The binder covered an arginine-rich surface of a bacterial double zinc ribbon domain-containing protein, where helices and loops also displayed leucines and a cluster of threonines. It was a 68-residue minibinder with three helices and many acidic side chains.

Target sequence: MKLISNFGRNCMDLIFPPVCGVCGVKLAVGSDDKMCSGCMAEIRFLRHPLCPVCGVEQIGQEGRGHLCGECLRLPPPYDVARSLVRYETAVRQLVHKLKYGGDTFVIGALADIIGGCDLSLFADCQWIVPVPLHLERLRARGLNQAATLARLFFSGREQAIRPDGLVRVRRTVAQTELRGIDRRKNLRNAFHPGSGFDLEKSIICLVDDVFTTGTTVSECSRVLKKHGAGAVKVLTLARAGIAR

Starting binder sequence: SFVDEKVDRAMYLYDEGLETGDPEYLEELEEVYEEVEEVAEKNPSEELLELLEGVQEMVVELEEILEQ

All structures and binding outcomes here were computed, not measured. Each design added mutations to the template, meaning the best binder so far. Mutations always refer to the binder, and target residues are identified as such.

## Design 1: V3I and E53Y

V3I with E53Y left predicted affinity about the same. In helix 1, isoleucine rested against target L138 just as valine had. In helix 3, the glutamate had only grazed the target, while tyrosine lay against target R171 and N186. The closer contact brought no evident benefit, and the starting sequence remained the template.

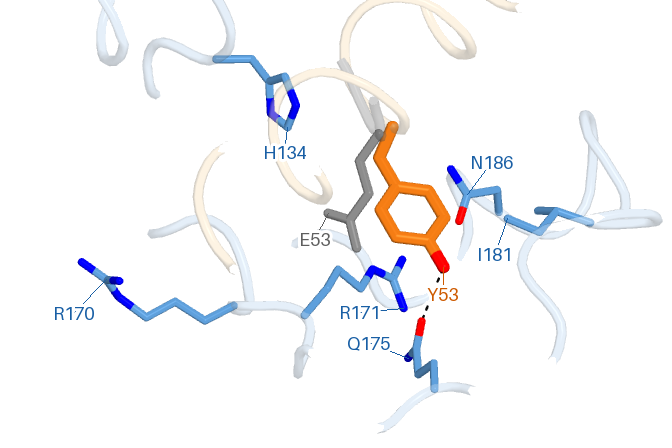
E53Y near target R171 and N186, with the old side chain gray, the new one orange and target residues blue. Throughout, dashed lines are the polar contacts of just the one model drawn; the description keeps to bonds found in a majority of the models.

## Design 2: G21M and E46Q

Predicted affinity held steady with G21M and E46Q, and neither was kept. Loop position 21 made no lasting target contact before or after. Position 46 traded a salt bridge with target R170 for a hydrogen bond to the backbone of target R171, perhaps an even exchange.

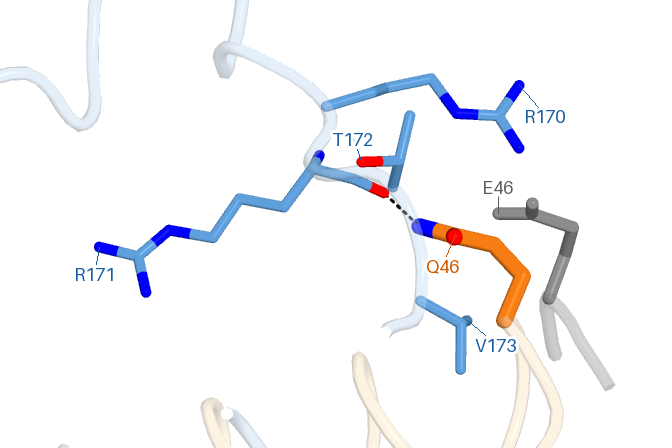
E46Q beside target R170 and R171.

## Design 3: E19Y and E53F

E19Y and E53F increased predicted affinity, making this the new template. Binder Y19 gave up a salt bridge with target R92 but lay against that arginine and target E88. Binder F53 settled among target R171, V173, I181 and N186, and binder Q56 gained a hydrogen bond to that asparagine.

Aromatic rings can cover nonpolar groups and the flat faces of arginines, which may have helped. Neither mutation can take sole credit, especially as a ring at position 53 had brought no gain in design 1.

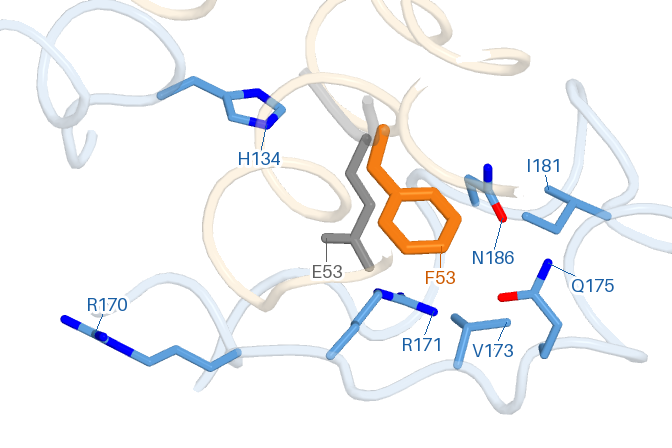
E53F among target R171, V173, I181 and N186.

## Design 4: E57T and E61Y

With E57T and E61Y, predicted affinity decreased, and the pair was dropped. Binder E57 had formed a hydrogen bond with target H134 and a salt bridge with target R168, which the shorter threonine scarcely reached. Tyrosine at 61 lost the hydrogen bond to target T212 and leaned on target H134, L187, T215 and T216. The binder also shifted, suggesting that bulk was a poor substitute for these polar anchors.

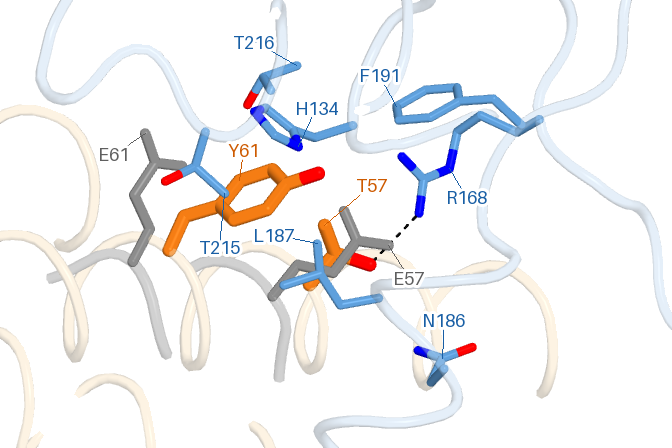
E57T and E61Y with target H134, R168, L187, T215 and T216.

## Design 5: Y19F and E47I

Y19F and E47I made little difference to predicted affinity, so the template stood. Phenylalanine kept the contacts with target E88 and R92, implying that the tyrosine hydroxyl was dispensable. Position 47 only brushed target L138 with either side chain.

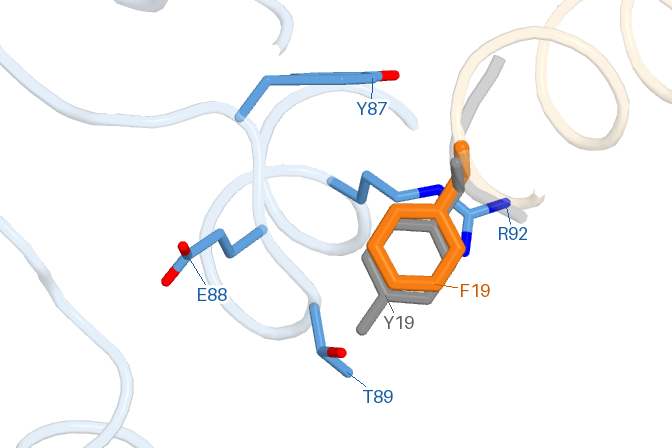
Y19F next to target E88 and R92.

## Design 6: Y33E and E37M

Y33E and E37M were expected to enhance affinity, and both entered the template. These helix 2 positions had previously made little or no target contact. Now binder E33 formed a salt bridge with target R183, and binder M37 lay along target L178 and R179. Elsewhere, binder E64 gained a hydrogen bond to target T213. Charge pairing and a closer fit plausibly contributed, though the two mutations were not tested separately.

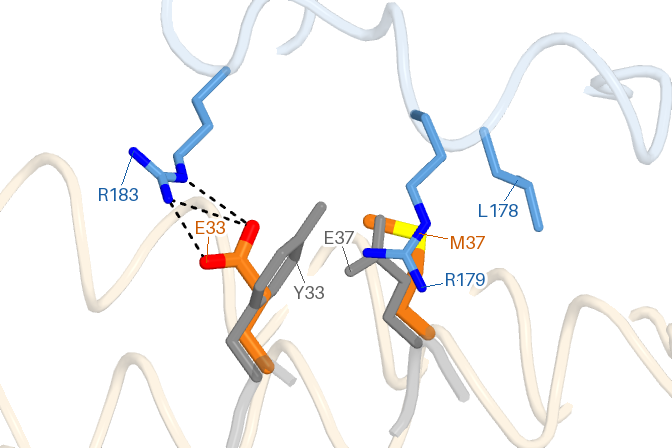
Y33E and E37M facing target L178, R179 and R183.

## Design 7: M11Y and L49Q

Predicted affinity fell with M11Y and L49Q, which were discarded. Tyrosine exchanged methionine's contact with target E136 for target H134, L135 and R139, including a hydrogen bond to the histidine's backbone. Glutamine bonded to the backbone of target V173. However, binder D15 lost its links to target Y87 and R92 while pairing with target K99, and binder E46 lost its salt bridge to target R170. Those losses may have outweighed the gains.

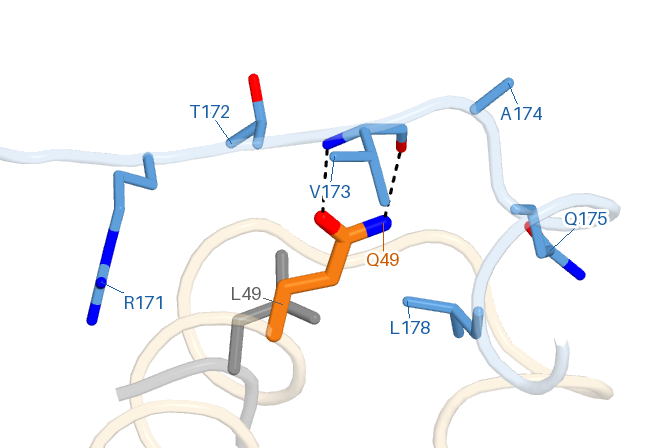
L49Q alongside target T172, V173 and L178.

## Design 8: D8V and M37R

D8V and M37R had no clear effect on predicted affinity and were not retained. Valine gave up the salt bridge to target R139. Arginine preserved methionine's contacts and bonded to the backbone of target L178, but brought a positive charge close to target R179. The effects may have been small, or may have cancelled.

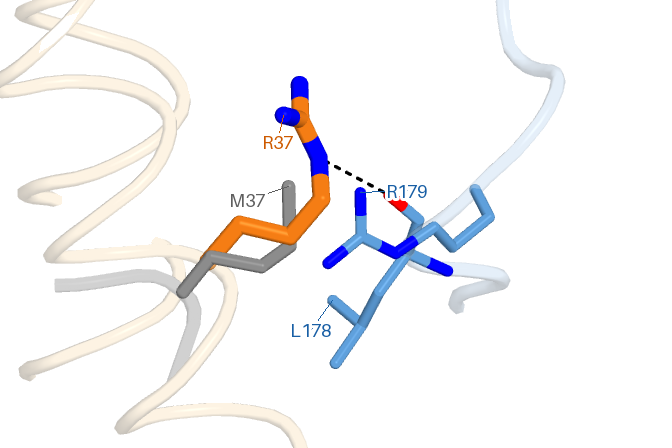
M37R beside target L178 and R179.

## Design 9: M37Q and P44Y

After M37Q and P44Y, predicted affinity was essentially unchanged, as was the template. Glutamine covered target L178 and R179 much as methionine had, suggesting that position 37 accepted various long side chains. In the binder's loop, Y44 reached target L178 and bonded to the backbone of target V173, with no apparent payoff.

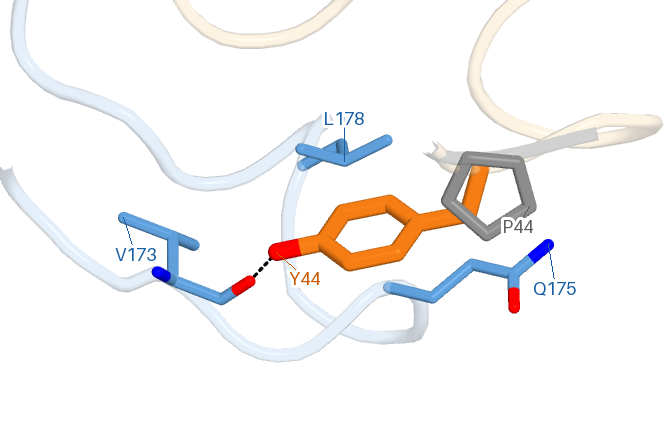
P44Y near target V173, Q175 and L178.

## Design 10: E46Y and E64H

E46Y with E64H was expected to leave affinity about level, and the template stayed. Tyrosine swapped the salt bridge with target R170 for contact with target T172. Histidine lost the salt bridge to target R184 and the hydrogen bond to target T213, but still bonded to target T215. Binder E61 switched from target T216 to target T212 and T213, possibly compensating.

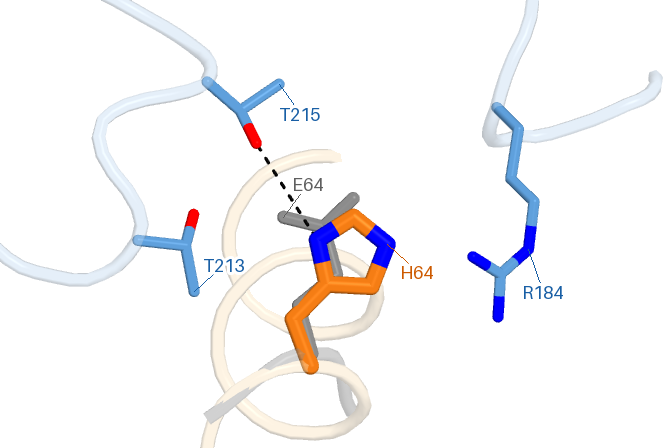
E64H with target R184, T213 and T215.

## Design 11: E50A and I65F

Predicted affinity rose with E50A and I65F, and both were carried forward. Position 50 lost a salt bridge with target R137 and a backbone hydrogen bond to target H134. Position 65 moved from target T212 and T213 to target A240, G241 and I242. That nonpolar stretch plausibly suited phenylalanine, although a benefit from the helix-favoring alanine cannot be excluded.

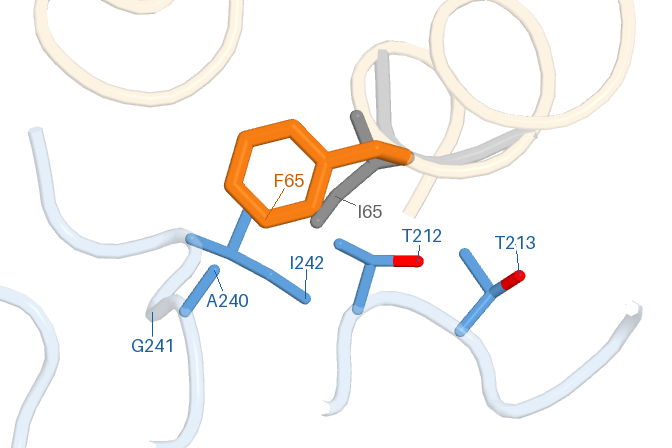
I65F with target T212, T213, A240, G241 and I242.

## Design 12: D4R and V60I

D4R and V60I raised predicted affinity and became part of the template. Isoleucine kept valine's contacts with target R183 and R184 and extended to target L187. Position 4 went from skimming the target to having no persistent contact. A snugger nonpolar fit is the visible explanation, but an indirect effect of D4R remains possible.

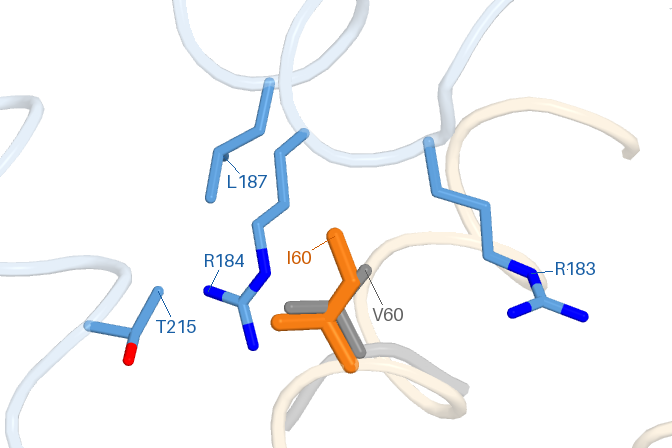
V60I near target R183, R184 and L187.

## Design 13: D8Y and E61A

D8Y and E61A decreased predicted affinity sharply and were rejected. Alanine erased the hydrogen bonds to target T212 and T216, including that to the latter's backbone. Tyrosine lost the salt bridge with target R139, and binder D15 let go of target Y87 and R92. Since design 8 had tolerated losing the position 8 salt bridge, removal of binder E61 was the likelier cause, though it was not isolated.

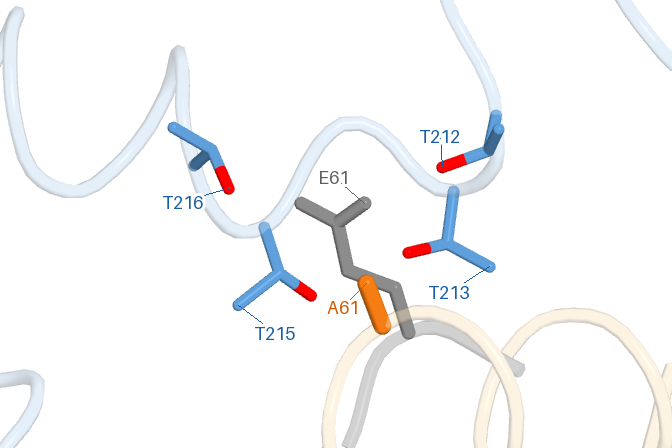
E61A opposite target T212, T213, T215 and T216.

## Design 14: D8Y and E64F

Combining D8Y with E64F was expected to reduce affinity, so the template was kept. Tyrosine traded the salt bridge with target R139 for a bond to the backbone of target L138. Phenylalanine still touched target T213, but lost the salt bridge to target R184 and the hydrogen bonds to target T213 and T215. The tolerated histidine had retained some hydrogen bonding, so polarity at 64 may matter, though D8Y could also be responsible.

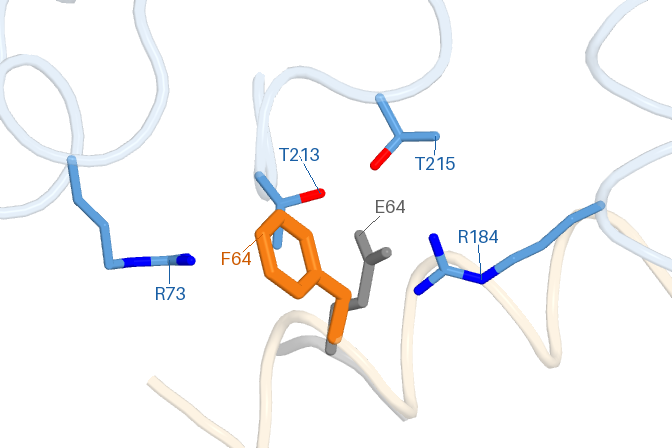
E64F beside target R184, T213 and T215.

## Design 15: E41K and F53L

Predicted affinity hardly moved with E41K and F53L, and neither was adopted. Leucine maintained the contacts with target R171 and N186, so a ring seemed unnecessary there. Lysine turned to target L178, and binder positions 34 and 41 both lost their salt bridges with target R179, at little apparent cost.

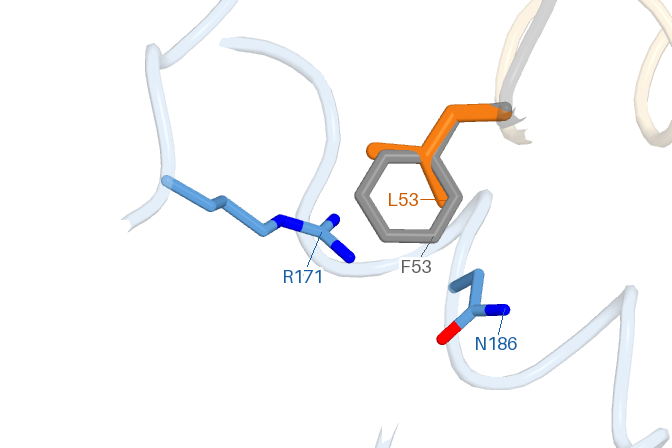
F53L against target R171 and N186.

## Design 16: E30A and E41M

E30A and E41M lowered predicted affinity and were set aside. Binder E30 had been only marginally in touch with target R183, and alanine lost that contact. Methionine lay against target L178 and R179 without the salt bridge, while binder E57 sat less closely against target H134. Because design 15 had tolerated losing the same salt bridge, the contacts do not clearly explain this decrease.

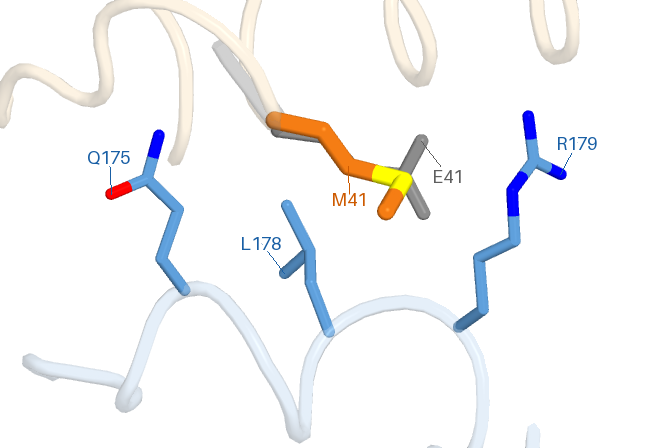
E41M near target Q175, L178 and R179.

## The final template

Design 12 was the best overall, with predicted affinity far above that of the start. It carried D4R, E19Y, Y33E, E37M, E50A, E53F, V60I and I65F.

Final binder sequence: SFVREKVDRAMYLYDEGLYTGDPEYLEELEEVEEEVMEVAEKNPSEELLALLFGVQEMVIELEEFLEQ

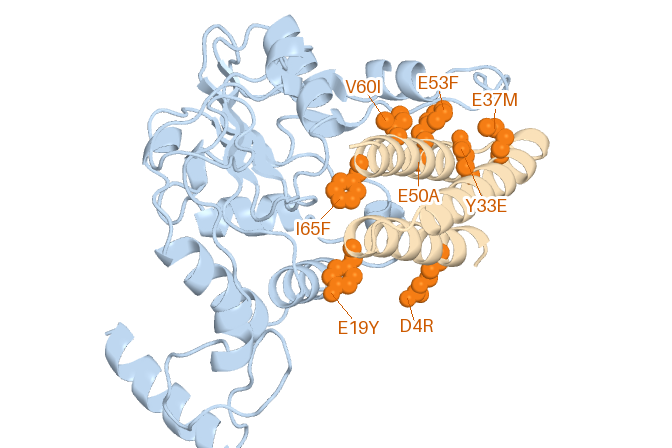
The final complex, with the target pale blue, the binder pale orange and side chains that differ from the start as orange spheres.

## What this target wants

The predictions favored a polar center on helix 3, with binder E57 meeting target H134 and R168, and binder E61 bonding to target T212 and T216. Position 64 accepted glutamate or histidine, both able to bond to target T215. On the other helices, acidic side chains met target arginines: binder D15 and E16 paired with target R92, and binder E33 with target R183.

Around these, the favored designs had nonpolar or aromatic side chains: tyrosine or phenylalanine at 19 by target R92, phenylalanine or leucine at 53 by target R171 and N186, isoleucine at 60 reaching target L187, and phenylalanine at 65 over target A240 and G241. Binder V3, V7, L51 and M58 covered the patch formed by target L135 and L138, while positions 37 and 46 tolerated varied chemistry.

Because mutations came in pairs, individual preferences remain inferences. The predictions argued most strongly against replacing the central glutamates, particularly binder E61. They also disfavored designs with tyrosine at 8 or 11, phenylalanine at 64, or E30A together with E41M. Overall, they favored extending nonpolar contact while keeping the central hydrogen bonds intact.